Mutations in a minibinder against a transcriptional regulator

The target is a transcriptional regulator, or possibly one domain of it. Its site is a largely hydrophobic helical surface bordered by strands, loops and the amino terminus.

Target sequence: MRTVRGPDGRRYLLVKRSSDASRVRDPKTGDERHFPNDELETVSGESPLETAARAVPEPVRRILVAVPTERSLGLLVDLADRGPLPVVELLGAYDLCESDLHGLLTEFKIAGLVEETTVYGERGYEVTDTAKEGIERLRANE

Starting binder, 63 residues: NKEKEEKEIEEIYKELDEVAKKYGSKSTYLVKLFDYVVNSLGIDDPEDIKELFEDLVRQLKKQ

The two are predicted to dock like this:
């Protein structure tokens, strides 16, 4: 797949080149269009992965950057599914020491994925709307 | 045919797993981004998926 420029000056992902026209995908909307081949220009030297990355929704990008492991993703998803949880429950549910858990929750907080809250009078965390949207999109993706 | 294409895609994902093992945590973002992009955009042509994979490898080698 390559980055091409359409007659509107916008970047597209080349899906299928045919003899007279090509099917392209808008990396922002996912919509497919056809352009005559003489209206398309290959964007030389542009990373197609970087072109597609511009279209990744912000909530998903924050998760991809901030969540380095499957275990940490599982923690974030668990918070989203179960609602706000106290820190003592998170420590009991995961094979993490207190300092590692604190570090992970701090990274999530900096990324805007969780916020501190009070759960039954104890310190806890809940996911933000940003994290909920990002998880929802990741699940729909598969 | 679809069965042949699915096998080609499977081989690309096997190579992706080997890259993830080789580069470890340095590759985590790009690997997850690659998988998200391929699936969310419905990219199903093995040649296109391979080109995206080669771009991923090129970016990792620059690091």
């Amino acid at each position: 797949m390559r980055t091409v420029r359409g007659p509107d000056g916008r970047r597209y992902l080349l899906v299928k080149r045919s003899s007279d026209a090509s099917r392209v995908r808008d990396p922002k909307t996912g919509d497919e269009r056809h352009f005559p081949n003489d209206e398309l220009e290959t964007v030389s030297g542009e990373s197609p992965l970087e072109t597609a990355a511009r279209a990744v929704p912000e909530p998903v990008r924050r998760i991809l950057v901030a969540v380095p492991t499957e275990r940490s993703l599982g923690l974030l998803v668990d918070l989203a599914d179960r609602g706000p949880l106290p820190v003592v429950e998170l420590l009991g549910a995961y094979d993490l020491c207190e300092s590692d858990l604190h570090g992970l929750l701090t990274e999530f907080k900096i990324a805007g994925l969780v916020e501190e809250t009070t759960v039954y009078g104890e310190r806890g965390y809940e996911v933000t709307d940003t994290a909920k949207e990002g998880i929802e999109r990741l699940r729909a993706n598969e | 045919n679809k069965e042949k294409e699915e096998k080609e895609i499977e081989e690309i994902y096997k190579e992706l797993d080997e890259v993830a093992k080789k580069y470890g945590s340095k590759s985590t973002y790009l690997v997850k981004l690659f998988d998200y992009v391929v699936n969310s955009l419905g990219i199903d042509d093995p040649e296109d998926i391979k080109e995206l994979f080669e771009d991923l490898v090129r970016q990792l080698k620059k690091q």

All structures and binding effects are computed predictions, not measurements. Initially, binder helix 2 lays Tyr29, Leu33 and Tyr36 across a patch that includes target Leu49, Ala53, Val60 and Leu64, while helix 3 meets target Met1 and Ser47 through Leu49. Each design mutates the current lead, beginning with this binder.

Design 1. With asparagine in place of Tyr36 and phenylalanine in place of Asp48, predicted binding drops. Tyr36 covers target Val56, Val60, Leu138 and Asn141, whereas asparagine reaches only Leu64. In helix 3, position 48 trades target Met1 for Arg2, Leu13 and Val15. Lost aromatic packing is a plausible cause, though neither mutation is isolated. Both are discarded.

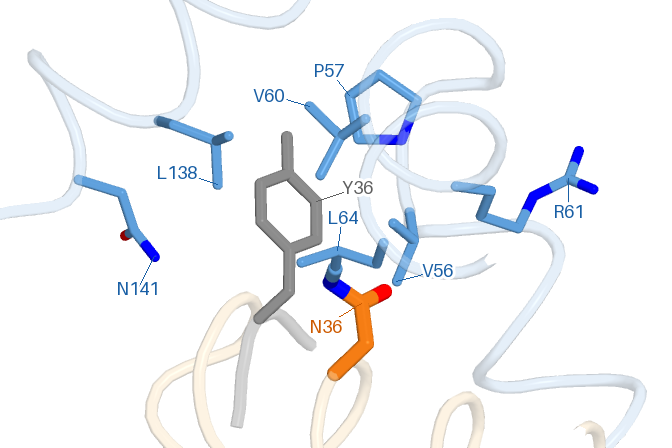
Asparagine (orange) in place of Tyr36 (gray), with target residues in blue, including Val56, Val60, Leu64 and Leu138. Each close-up shows one of several predicted models, with close polar atoms joined by dashes; the text counts only contacts that most of the models share.

Design 2. For arginine in place of Ala20 and asparagine in place of Lys32, predicted binding is higher. Position 20, in helix 1, makes no lasting target contact either way. In helix 2, Asn32 retains lysine's packing against target Leu64 and adds hydrogen bonds to the backbone of Leu64 and Val67, suggesting that a short amide suits this exposed main chain. Both mutations enter the current lead.

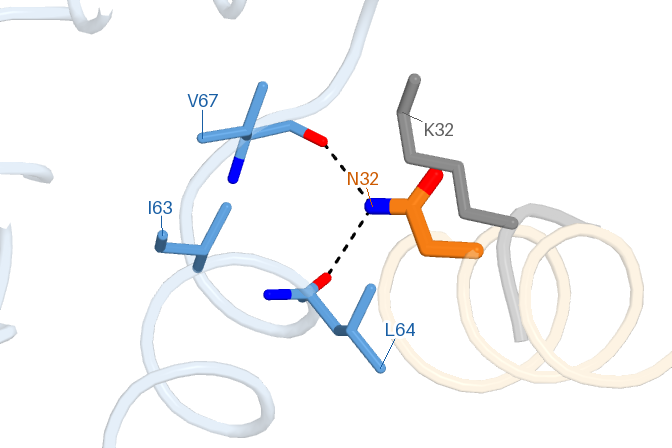
Asparagine in place of Lys32, with target Ile63, Leu64 and Val67.

Design 3. Putting phenylalanine in place of Tyr29 and alanine in place of Leu56 gives a design expected to bind much like the current lead. The ring stays against target Leu64 and Val65 but leaves Arg61. Position 56, in helix 3, only grazes target Leu49 before and after. The mutations may be neutral or may offset each other, and neither is kept.

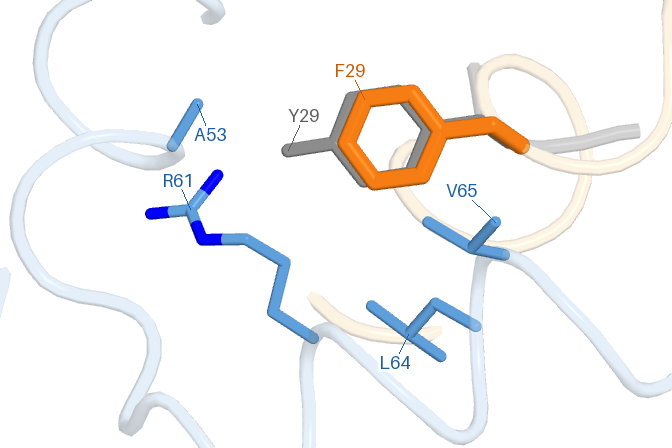
Phenylalanine in place of Tyr29, with target Ala53, Arg61, Leu64 and Val65.

Design 4. The effect of proline in place of Leu30 is a large reduction in computed binding. Neither residue steadily touches the target, so contacts do not explain it. Proline lacks a backbone amide hydrogen and probably distorts helix 2. Leucine stays.

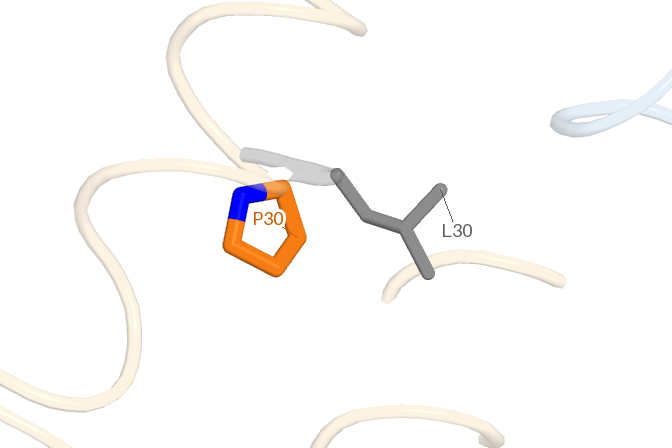
Proline in place of Leu30, with no target residue near enough to draw.

Design 5. With phenylalanine in place of Tyr29 and histidine in place of Phe34, modelled binding is severely impaired. In the current lead, Tyr29 contacts target Arg61, Leu64 and Val65, while Phe34 merely brushes target Leu49. The variant cannot be placed reliably, so its contacts are unknown; a polar histidine in helix 2 may disturb the binder's own core. The pair is dropped.

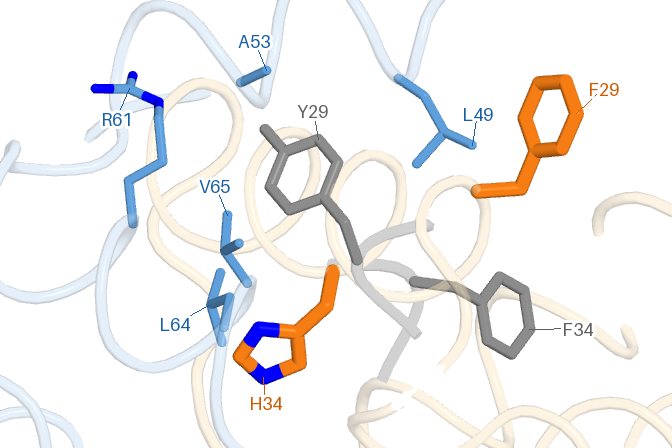
Phenylalanine in place of Tyr29 and histidine in place of Phe34, overlaid on the earlier pose with target Leu49, Leu64 and Val65.

Design 6. This variant carries asparagine in place of Asp48 and aspartate in place of Glu51, and its predicted affinity increases. Where Asp48 only rests against target Met1, Asn48 contacts Met1 and Val15 and hydrogen-bonds to their backbones. Asp51 preserves glutamate's packing and hydrogen bond with target Met1. Asparagine's ability to donate hydrogen bonds may explain the gain, but the mutations are tested together. Both carry forward.

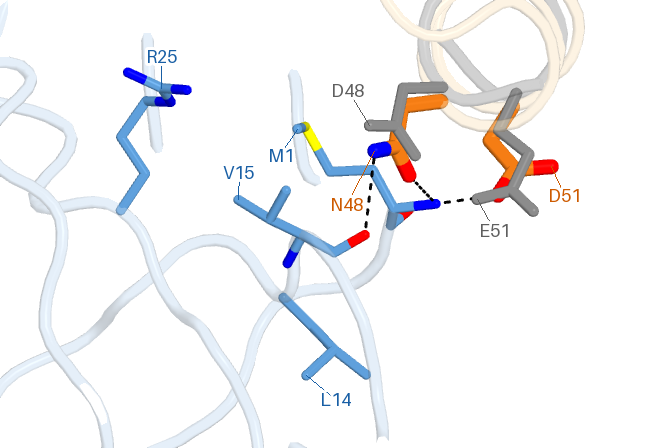
Asparagine in place of Asp48 and aspartate in place of Glu51, with target Met1, Val15 and Arg25.

Design 7. When tryptophan is tried in place of both Tyr29 and Asn48, predicted binding falls sharply. Trp29 keeps target Leu64 and Val65 and adds Arg61. Trp48 lies against target Leu13, Arg25 and Pro27, giving up the bonds to Met1 and Val15, and binder Asp51 loses its hydrogen bond too. Bulk seems a poor substitute for these polar contacts. The current lead stands.

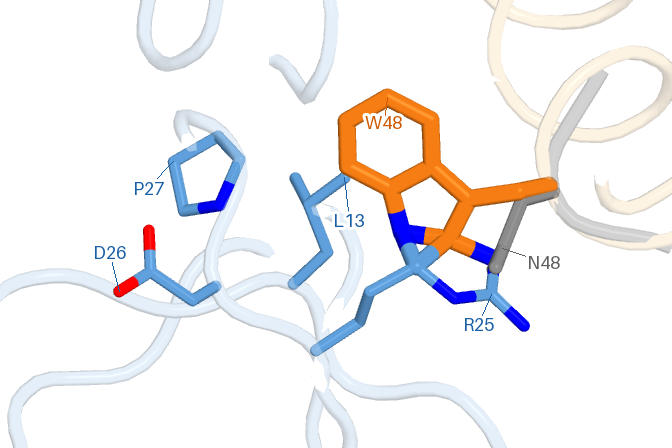
Tryptophan in place of Asn48, with the old binder overlaid on the new pose beside target Leu13, Arg25 and Pro27.

Design 8. For tyrosine in place of Thr28 and phenylalanine in place of Asp51, computed binding is much lower. In helix 2, Tyr28 keeps target Pro68 and adds Thr69. Phe51 leaves target Met1 for Arg2 and Pro48, and its ring cannot replace aspartate's hydrogen bond. Either mutation could be responsible, and neither is retained.

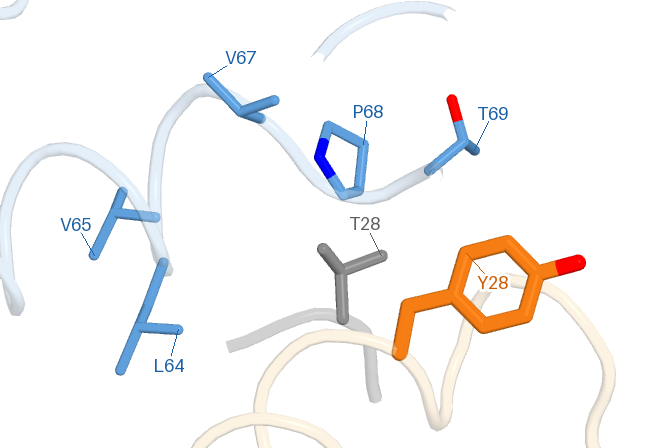
Tyrosine in place of Thr28, with target Val67, Pro68 and Thr69.

Design 9. Swapping in glutamine for Leu33 and threonine for Asp51 yields a far weaker predicted binder. Leu33 normally sits on target Leu49 and Ala53, and Asp51 bonds to the backbone of target Met1. No dependable pose emerges for the variant, so a mismatch between polar glutamine and the hydrophobic patch remains conjecture. Both mutations are set aside.

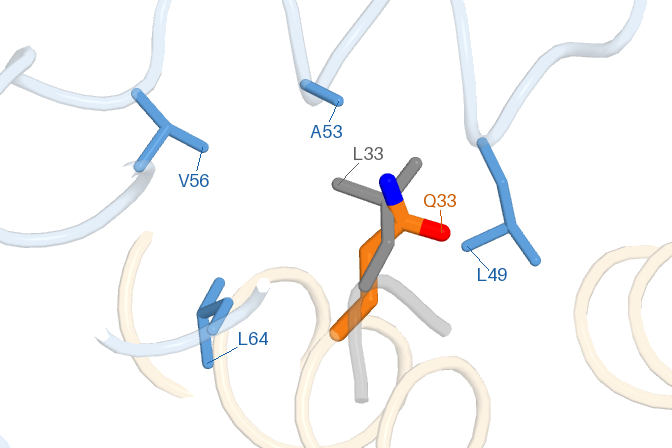
Glutamine in place of Leu33, with target Leu49, Ala53, Val56 and Leu64.

Design 10. The effect of tyrosine in place of Leu41 and phenylalanine in place of Asp51 on modelled binding is about neutral. At the end of helix 2, Leu41 touches target Pro27 and bonds through its backbone to target Arg25; tyrosine instead packs against target Met1, Arg25 and Ala52. Phe51 contacts target Met1, Arg2 and Pro48 without aspartate's hydrogen bond. New contacts, including a salt bridge from binder Asp44 to target Lys16, may compensate. The current lead is unchanged.

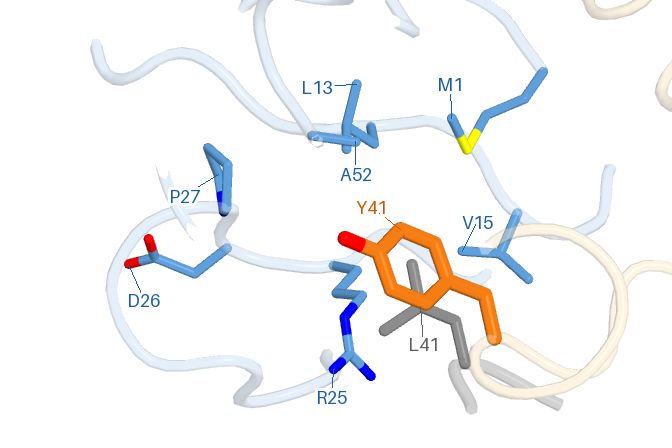
Tyrosine in place of Leu41, with target Met1, Arg25, Pro27 and Ala52.

Design 11. With isoleucine in place of Asn32 and tyrosine in place of Gln59, predicted binding is greatly impaired. Ile32 touches target Leu64 and Leu73 but cannot make the amide's hydrogen bonds. In helix 3, position 59 exchanges a hydrogen bond with target Ser47 for packing against Leu49. The pose shifts, and binder Leu33 leaves the hydrophobic patch, losses that new salt bridges apparently cannot offset. Neither mutation is kept.

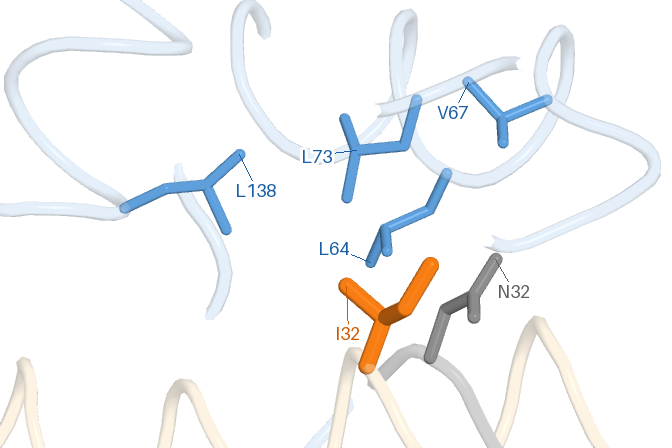
Isoleucine in place of Asn32, with target Leu64, Val67 and Leu73.

Design 12. This variant has phenylalanine in place of Tyr13, and its computed affinity decreases steeply. Neither ring, in helix 1, holds a target contact, although binder Leu41 moves from target Pro27 to Ala55. The contacts offer no clear explanation, and tyrosine stays.

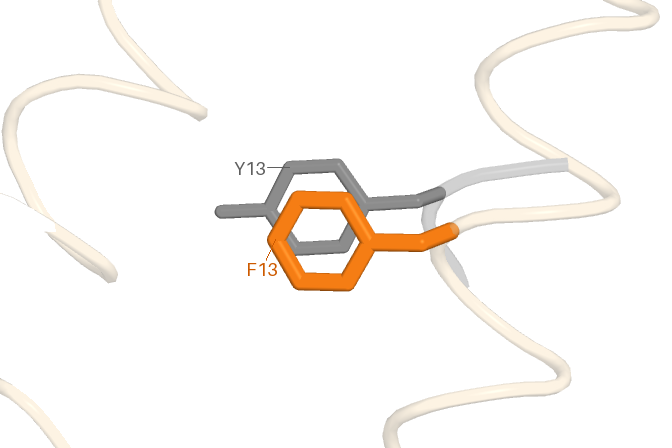
Phenylalanine in place of Tyr13, with no target residue near enough to draw.

Design 13. With phenylalanine alone in place of Tyr29, predicted binding rises. The ring retains target Leu64 and Val65 and gains Ala53, suggesting that it fits this nonpolar surface better without the hydroxyl. Binder Leu33 gains target Leu64, and binder Ser40 bonds to the backbone of target Leu138, while binder Thr28 leaves target Pro68. Partner mutations or the earlier background may have masked this benefit in designs 3 and 5. Phe29 joins the current lead.

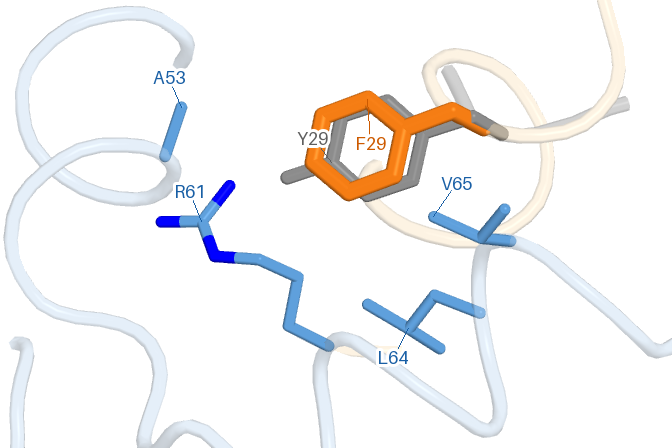
Phenylalanine in place of Tyr29, with target Ala53, Arg61, Leu64 and Val65.

Design 14. For lysine in place of Leu41, modelled binding is lower. Lysine keeps target Gly30 and forms a backbone hydrogen bond with Asn141, but loses Pro27 and the bond to Arg25. Binder Gly42 also loses its bond to that arginine, and binder Ser40 leaves target Leu138. A positive charge may be unwelcome near the arginine, despite added helix 3 contacts. Leucine is retained.

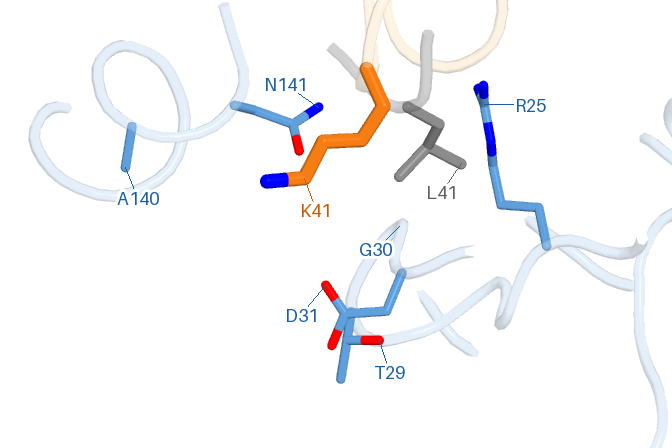
Lysine in place of Leu41, with the old binder overlaid on the new pose beside target Arg25, Gly30 and Asn141.

Design 15. Putting methionine in place of Asn32 and glutamate in place of Gln59 gives a much weaker predicted binder. Met32 still touches target Leu64 but forfeits the bonds to the target backbone. Glu59 loses the hydrogen bond to target Ser47 and brings a like charge near target Glu50. Both changes plausibly contribute, and both are discarded.

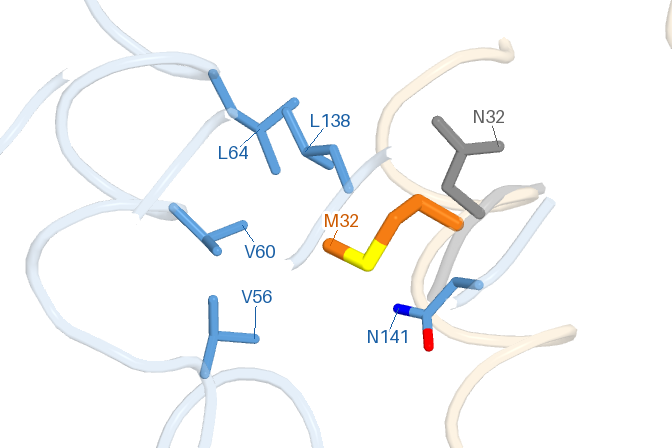
Methionine in place of Asn32, with the old binder overlaid on the new pose beside target Val60, Leu64 and Leu138.

Design 16. The effect of phenylalanine in place of Asn32 and glutamine in place of Gly42 is a large reduction in predicted binding. Phe32 rests on target Leu64 without asparagine's hydrogen bonds. In the loop after helix 2, glycine's backbone bond to target Arg25 gives way to a glancing contact, perhaps because it requires glycine's flexibility. Neither mutation carries forward.

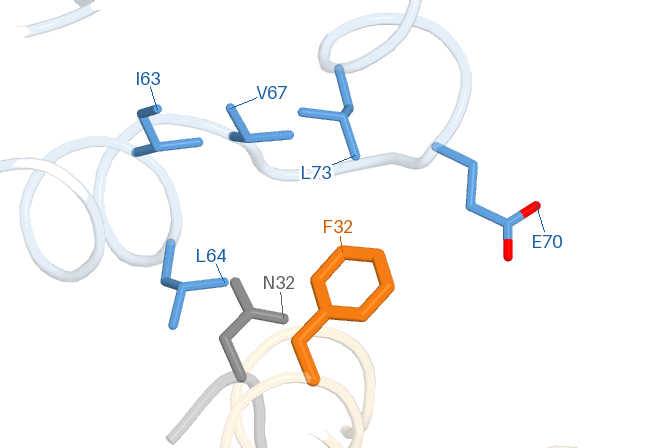
Phenylalanine in place of Asn32, with target Leu64, Val67 and Leu73.

Design 13 is the best overall, with a confidently modelled interface and far better predicted binding than the start. Its new residues are Arg20, Phe29, Asn32, Asn48 and Asp51.

Final binder: NKEKEEKEIEEIYKELDEVRKKYGSKSTFLVNLFDYVVNSLGIDDPENIKDLFEDLVRQLKKQ

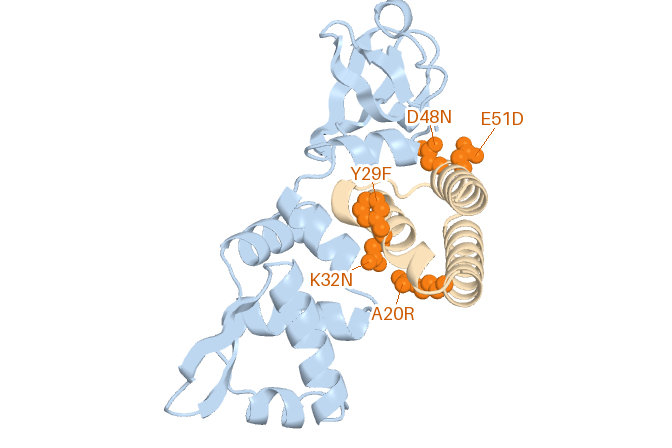
The final complex, with the target pale blue, the binder pale orange and the mutated side chains as orange spheres.

The predictions favor a hydrophobic helix 2 face, with binder Phe29, Leu33 and Tyr36 covering the patch around target Leu49, Ala53, Val60 and Leu64. Around it, they favor short polar side chains that bond to the target backbone: binder Asn32 to Leu64 and Val67, binder Asn48 to Val15, and binder Asp51 to Met1. Binder Leu41 and Gly42 hold target Arg25 through their backbones, while binder Asp55 and Gln59 bond to target Ser47. In the binder, single mutations argue against proline at 30, lysine at 41 and phenylalanine at 13. Paired mutations argue, less directly, against nonpolar residues at 32, aromatics at 48, polar amides at 33 or 36, and negative charge at 59.